# Mutations in a nanobody designed against a Burkholderiales DUF4224 protein

The target is a DUF4224 domain-containing protein from Burkholderiales.

Target sequence: MKPDPLSTELLQPKELADLTGTANLDQQERILTQDGIPYRRRGNRILVSRYHAREWLSGRVVTPARGVNLGLVT

Starting nanobody, numbered sequentially along the chain: QLQLVESGGGLVQAGGSLRLSCTASGRAHLMGWFRQGPGKEREFVARITYLGSFIYYADSVKGRFTISRDNAKNTLYLQMNSLKSEDTAVYYCAARGFGVPGPAGLYDSWGKGTRVTVSS

Structure prediction before any mutation:
């Protein structure tokens, strides 16, 4: 069965959880907002395109003077 | 904070292959490889998410290098094929832990590196 092209362009919930490192919708939205990644929240789902997910993962690493995660927590 | 230990570096002839490993002290969400060649800035090589849903390579290594991970062993791998002299560098493992908010490209733990030398 071939997937619908639109359905393959949007991340499935499991993929979004893999991308953000959390399954919590509020945390996911916070991460996407902080990083400026386009998304749309519709009820209990967050919609992110594969294009924007790839752009996020290819983005420039920023090294702020924050704690760590080490250097990101003060 | 994770401790990361790289291994598998060494001397290899151009055209050869080498596999790097990085063992983490615990589970990591995002893991990746970076490298720093002589007189150069550190550059991104490859990264992979915990389930492997997203894998990204630098253009300079795409098609030649393969990143993978074995989550049962907390171990990240980099299979390097068709090696070139330009691949000579210290290779660093990097990781981001679970549950820490932040940009996808931001790593909170780094290894000390393993040296790869590609001779002609």

All structures and effects here are computed rather than measured, and rest on a predictive model's assessment of the interface.

## H29N + T49Y

In the starting binder, H29 hydrogen-bonds to the target backbone at D18, L19 and G21, while T49 hydrogen-bonds to target D18. For H29N + T49Y, the model predicts impaired binding, so the starting design remains the current lead. The mutant cannot be placed reliably on the target. Tyrosine may be too large for the threonine's site, but this pair does not separate the two mutations.

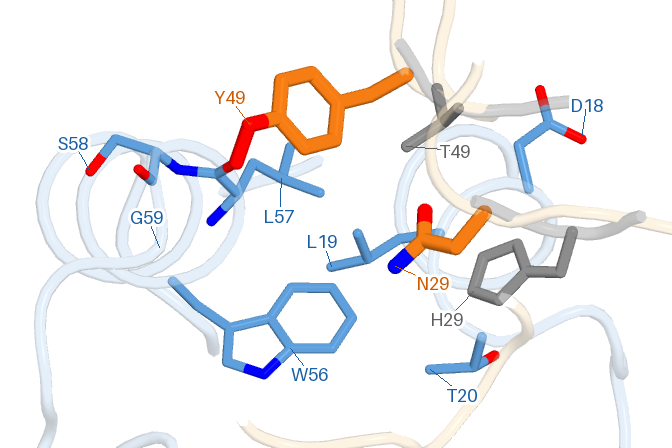
H29N + T49Y near target D18, L19, W56 and L57, with old side chains in gray, new ones in orange and target residues in blue. Here and below, any dashes link polar atoms that lie close in one sampled model; the text goes by what most predictions agree on, which may be fewer bonds.

## R47V + P101H

Binder R47 lies against target L57 and hydrogen-bonds to its backbone, and binder P101 grazes target I31 and Q34. R47V + P101H merits attention because it improves predicted binding, and it becomes the current lead. In a shifted pose, V47 keeps the contact with target L57, H101 settles against target I31, and binder F44 meets target S58. A compact hydrophobic residue plausibly suits the leucine, although either mutation could supply the gain.

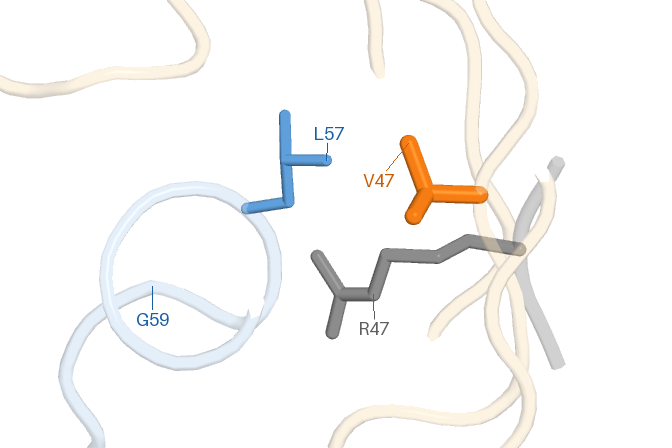
R47V beside target L57 and G59.

## L30F + S53G

Binder L30 touches target L57, while binder S53 touches target E15 and D18, bonding to the latter through both side chain and backbone. With L30F + S53G present, the binder's hold is expected to stay about the same, and neither mutation is kept. F30 still meets target L57 and G53 retains the backbone bond, which suggests that the serine hydroxyl is dispensable.

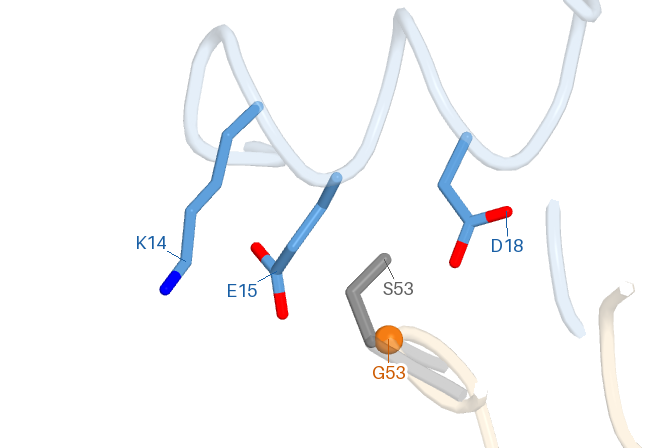
S53G beside target K14, E15 and D18.

## V47W

Binder V47 rests against target L57. After V47W, the binder is predicted to hold the target more loosely than the current lead does, so valine stays. No dependable bound arrangement emerges, perhaps because the indole ring needs more room than this site offers.

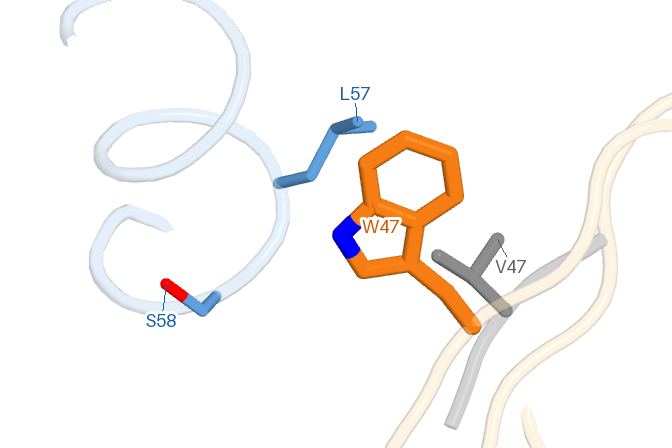
V47W beside target L57 and S58.

## L51F

Binder L51 touches target D18 and gives it a backbone hydrogen bond. For L51F, the computed verdict on binding is neutral, and the current lead stands. Phenylalanine reproduces both contacts, as is reasonable if this position contributes mainly through its backbone.

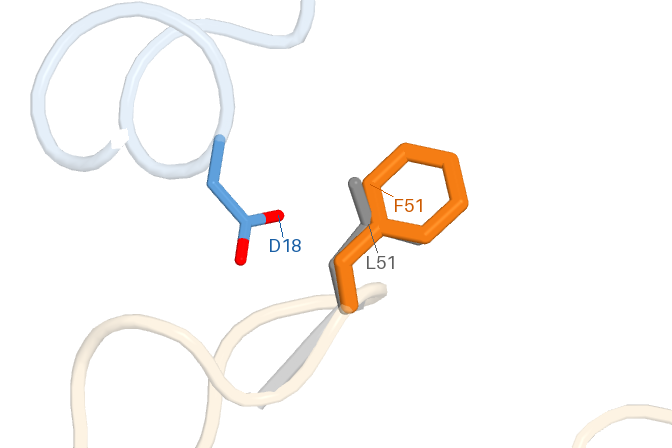
L51F beside target D18.

## S53K + Y56R

Binder S53 sits against the acidic target residues E15 and D18, and binder Y56 against target R54. The model reports essentially unaltered binding for S53K + Y56R, which is not adopted. K53 keeps the backbone bond to target D18 and extends to target K14, while R56 still meets target R54. The pose moves, bringing binder F54 onto target E15 and L19 but taking binder H101 off target I31, so gains and losses may cancel.

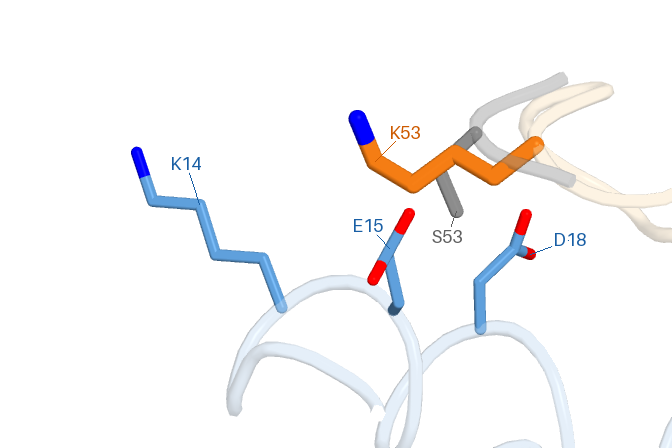
S53K beside target K14, E15 and D18.

## H29N

Binder H29 bonds to the target backbone at D18, L19 and G21 and lies over target T20 and G21. H29N deserves a look because it improves modelled binding, making this mutant the current lead. Asparagine retains only the bond to target L19, but the binder resettles so that its L30 meets target L19 and its F98 meets target G21. The smaller side chain may permit a better overall fit. The result also casts suspicion on T49Y in the first mutant, although the background differs.

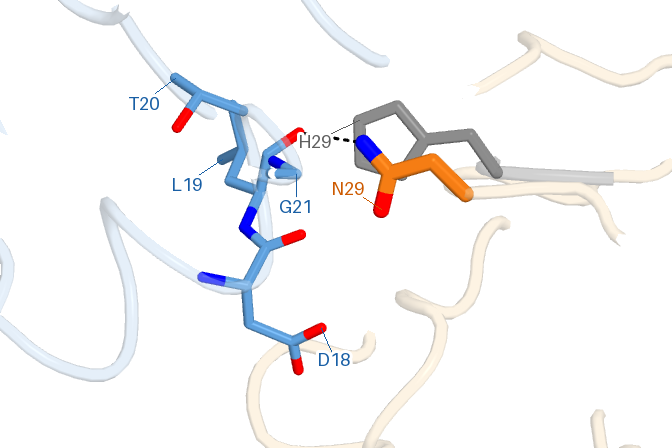
H29N beside target D18, L19, T20 and G21.

## N29H + Y50W + G52A + L106Y

Binder N29 bonds to the backbone of target L19, the backbones of binder Y50 and G52 bond to target D18, and binder L106 touches target W56 and L57. Provided all four mutations are present, the binder's hold is predicted to tighten, and they are carried forward together.

The restored H29 bonds to the target backbone at D18 and L19 and covers T20 and G21 again. W50 and A52 keep their backbone bonds, whereas Y106 makes no lasting contact. As the pose shifts, binder L30 reaches target W56 and binder T49 reaches target L57. The gain belongs to the set, and does not show that histidine itself outperforms asparagine.

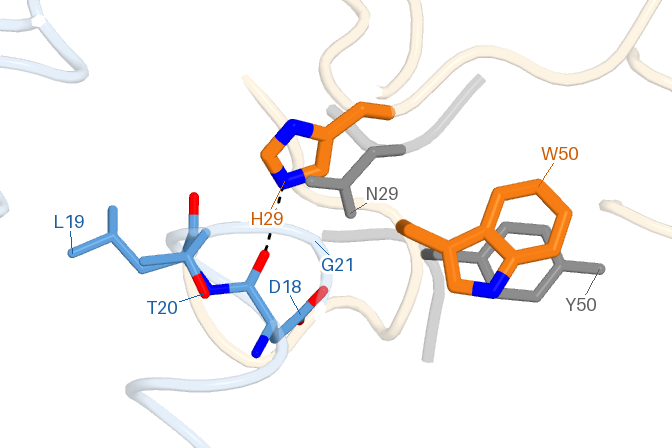
N29H + Y50W beside target D18, L19, T20 and G21.

## H29S

Binder H29 again lies along the target stretch from D18 to G21. After H29S, the modelled grip is looser than that of the current lead, which keeps its histidine. Serine makes no persistent contact, and in the altered pose binder A52 loses its bond to target D18. Histidine and asparagine both reach the target backbone from here, and serine is probably too short.

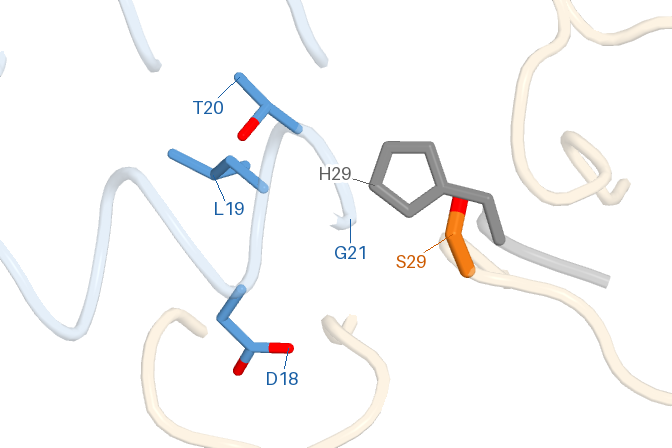
H29S beside target D18, L19, T20 and G21.

## T49K + A104M

Binder T49 bonds to target D18 and touches target L57, while binder A104 lies against target W56 and G59. The predicted verdict on T49K + A104M is strongly unfavorable, and the pair is discarded. The model finds no trustworthy placement for this mutant. Both mutations put long side chains where short ones meet the target, so crowding at either site is plausible.

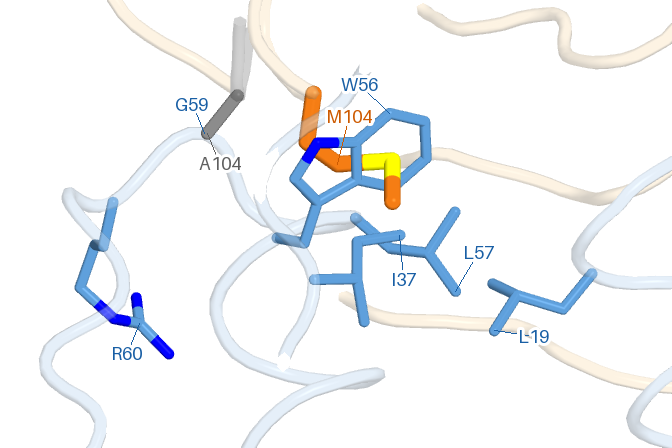
A104M near target W56, L57, G59 and R60, with the mutant laid onto the earlier design's pose.

## T49S + G102K

Binder T49 spans target D18 and L57, and the backbone of binder G102 bonds to target D35. Model output for T49S + G102K shows greatly impaired binding, leaving the current lead in place. The pose shifts, and S49 keeps the bond to target D18 but leaves target L57. K102 loses the backbone bond and only brushes target Q34 and D35, despite its complementary charge. Losing either threonine's methyl group or glycine's flexibility could be responsible.

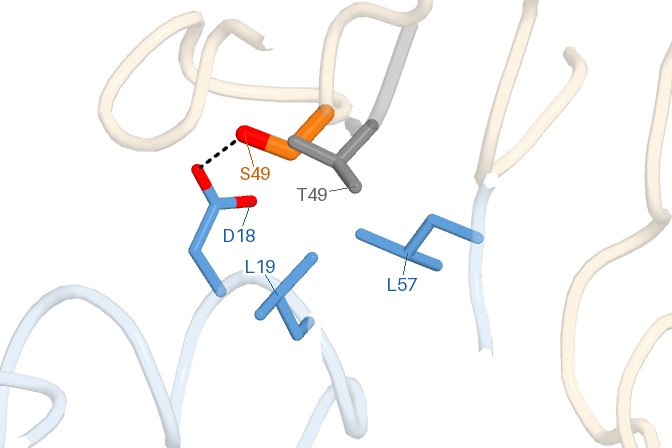
T49S beside target D18, L19 and L57.

## L51G + R96G + H101G + G102V

Binder L51 contacts target D18, and binder R96 forms a salt bridge with target D35 while leaning on target W56. Binder H101 engages target I31 and Q34, and binder G102 bonds to target D35. This combination is notable because it sharply impairs predicted binding, and it is dropped.

G51 keeps its backbone bond, but G96 loses steady contact and V102 only skims target D35. New backbone bonds from binder G99 and G101 to that aspartate apparently cannot make up for the lost salt bridge and packing, though no single mutation is isolated.

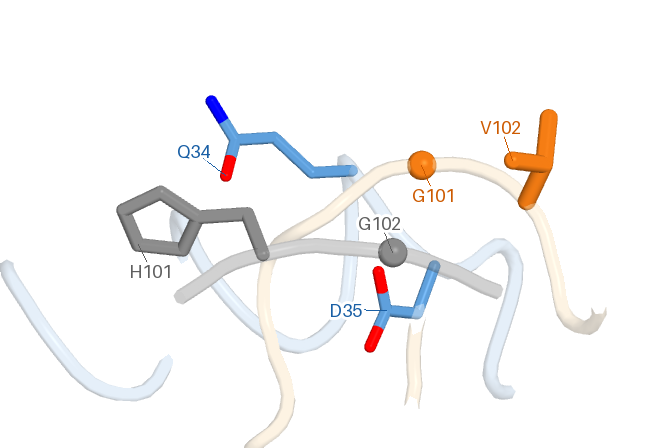
H101G + G102V beside target Q34 and D35, with the old binder laid onto the new pose.

## L51G + S53Y

Binder L51 and S53 both touch target D18 and bond to it through their backbones, with the serine adding a side-chain bond. With L51G + S53Y in place, the hold is expected to tighten, and this mutant becomes the current lead. Both backbone bonds persist and Y53 lies against target E15 and D18, although the bonds from the serine hydroxyl and the binder's W50 backbone disappear. These contacts do not readily explain the gain. The ring may cover more surface, or glycine may relax the loop.

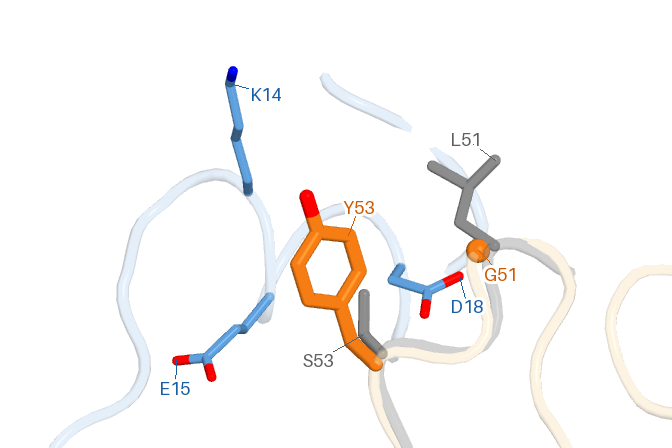
L51G + S53Y beside target K14, E15 and D18.

## P103V

Binder P103 makes only glancing contact with target W56. After P103V, the binder is predicted to hold on far more loosely than the current lead does, so proline is retained. Valine has a similarly marginal contact, now with target D35, which hardly accounts for so large a loss. Proline restricts backbone rotation and may shape the loop that presents binder H101, G102 and A104.

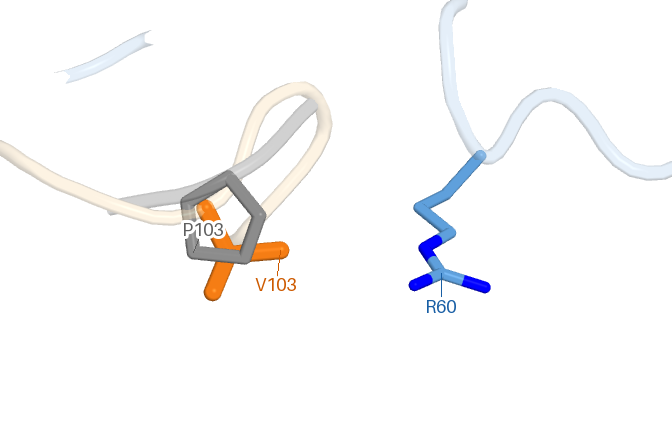
P103V near target R60.

## L30F + G102A

Binder L30 rests on target W56 and L57, and binder G102 bonds to target D35. For L30F + G102A, the computed binding verdict is strongly unfavorable, and neither mutation is kept. Both new residues preserve those contacts, but binder R96 parts from target W56 and binder A104 from target G59, while new bonds form to the target backbone at W56 and L57. The earlier tolerance of L30F points tentatively to G102A, though that comparison involves a different lead and partner mutation.

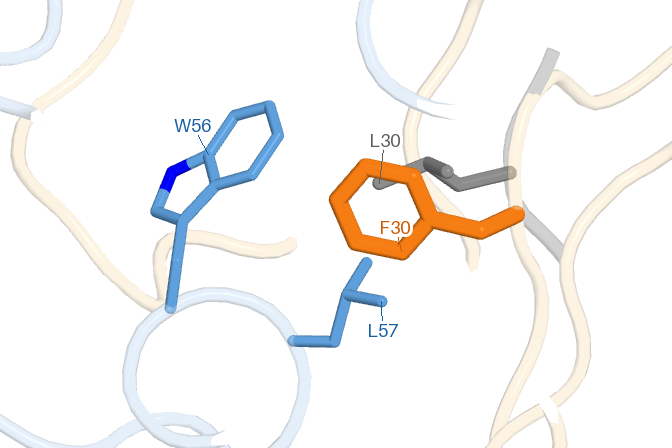
L30F beside target W56 and L57.

## V47Y

Binder V47 contacts only target L57. The model predicts impaired binding for V47Y, and the current lead is unchanged. Tyrosine keeps that contact and adds a hydrogen bond to target S58, yet binder L30, F44 and Y56 lose their contacts with target W56, S58 and R54, respectively. As with tryptophan, bulk seems to be the difficulty, here costing the neighbors more than the new bond returns.

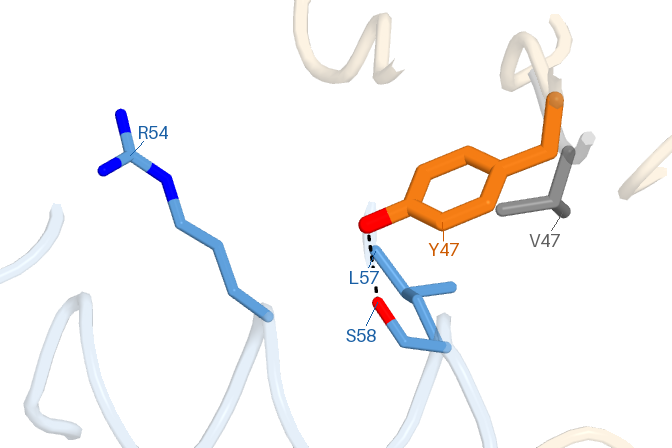
V47Y beside target R54, L57 and S58.

## L30D + P103V

Binder L30 covers target W56 and L57, and binder P103 lightly touches the same tryptophan. L30D + P103V is of interest because it severely impairs predicted binding, and it is not carried forward. D30 touches only target L57, V103 grazes target D35 and W56, and binder R96 loses its salt bridge. A carboxylate should suit this hydrophobic patch poorly, but P103V is very damaging alone, so the cost of L30D is unresolved.

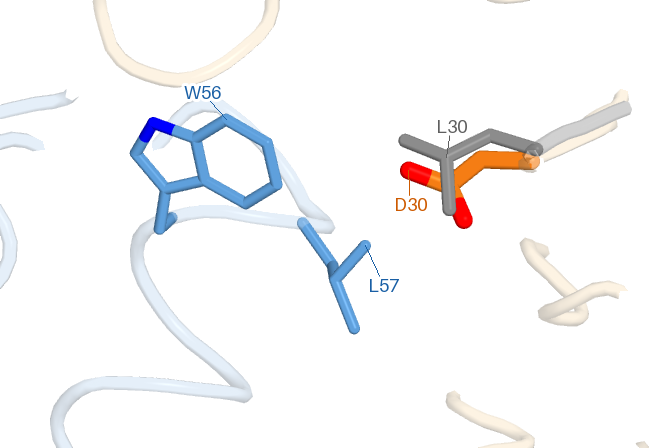
L30D beside target W56 and L57.

## R47V + Y50W + L51G + G52A + S53Y + P101H + L106Y

The best design overall is the lead produced by L51G + S53Y. It differs from the start by these seven mutations, has a confidently modelled interface, and is predicted to bind far better than the starting nanobody.

Final sequence: QLQLVESGGGLVQAGGSLRLSCTASGRAHLMGWFRQGPGKEREFVAVITWGAYFIYYADSVKGRFTISRDNAKNTLYLQMNSLKSEDTAVYYCAARGFGVHGPAGYYDSWGKGTRVTVSS

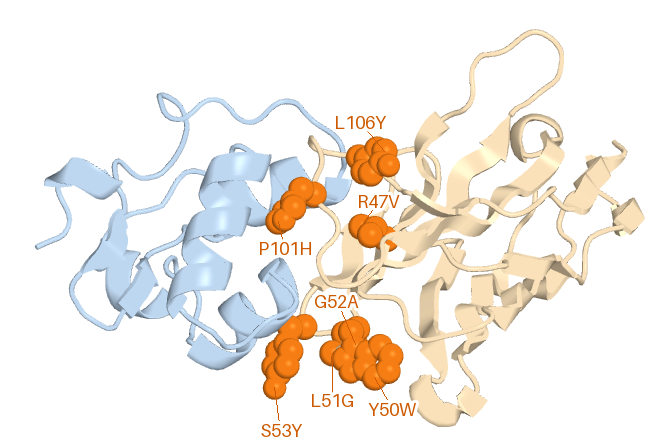
The whole final complex, with the target in pale blue, the binder in pale orange and side chains that differ from the start as orange spheres.

The predictions favor a binder that engages three regions of the target. Around target D18, they favor hydrogen bonds from binder T49 and from the backbone at positions 51 and 53, where side chains can vary and the best design pairs glycine with tyrosine. Binder F54 adds aromatic packing against target L11, E15, L19 and L57. Binder position 29 appears to need a polar side chain long enough to reach the target backbone, such as histidine or asparagine.

At target W56 and L57, the predictions favor modest hydrophobic side chains, represented by binder L30, V47 and A104. At target I31, Q34 and D35, they favor an intact binder loop, with the R96 salt bridge, packing and hydrogen bonding from H101, glycine at 102 and proline at 103.

The clearest things to avoid in the binder, each predicted to weaken binding on its own, are large aromatics at 47, serine at 29 and valine at 103. Every mutant that replaces binder T49, R96, G102 or A104 also fares worse, so the predictions favor keeping these residues, although each is changed only in combination.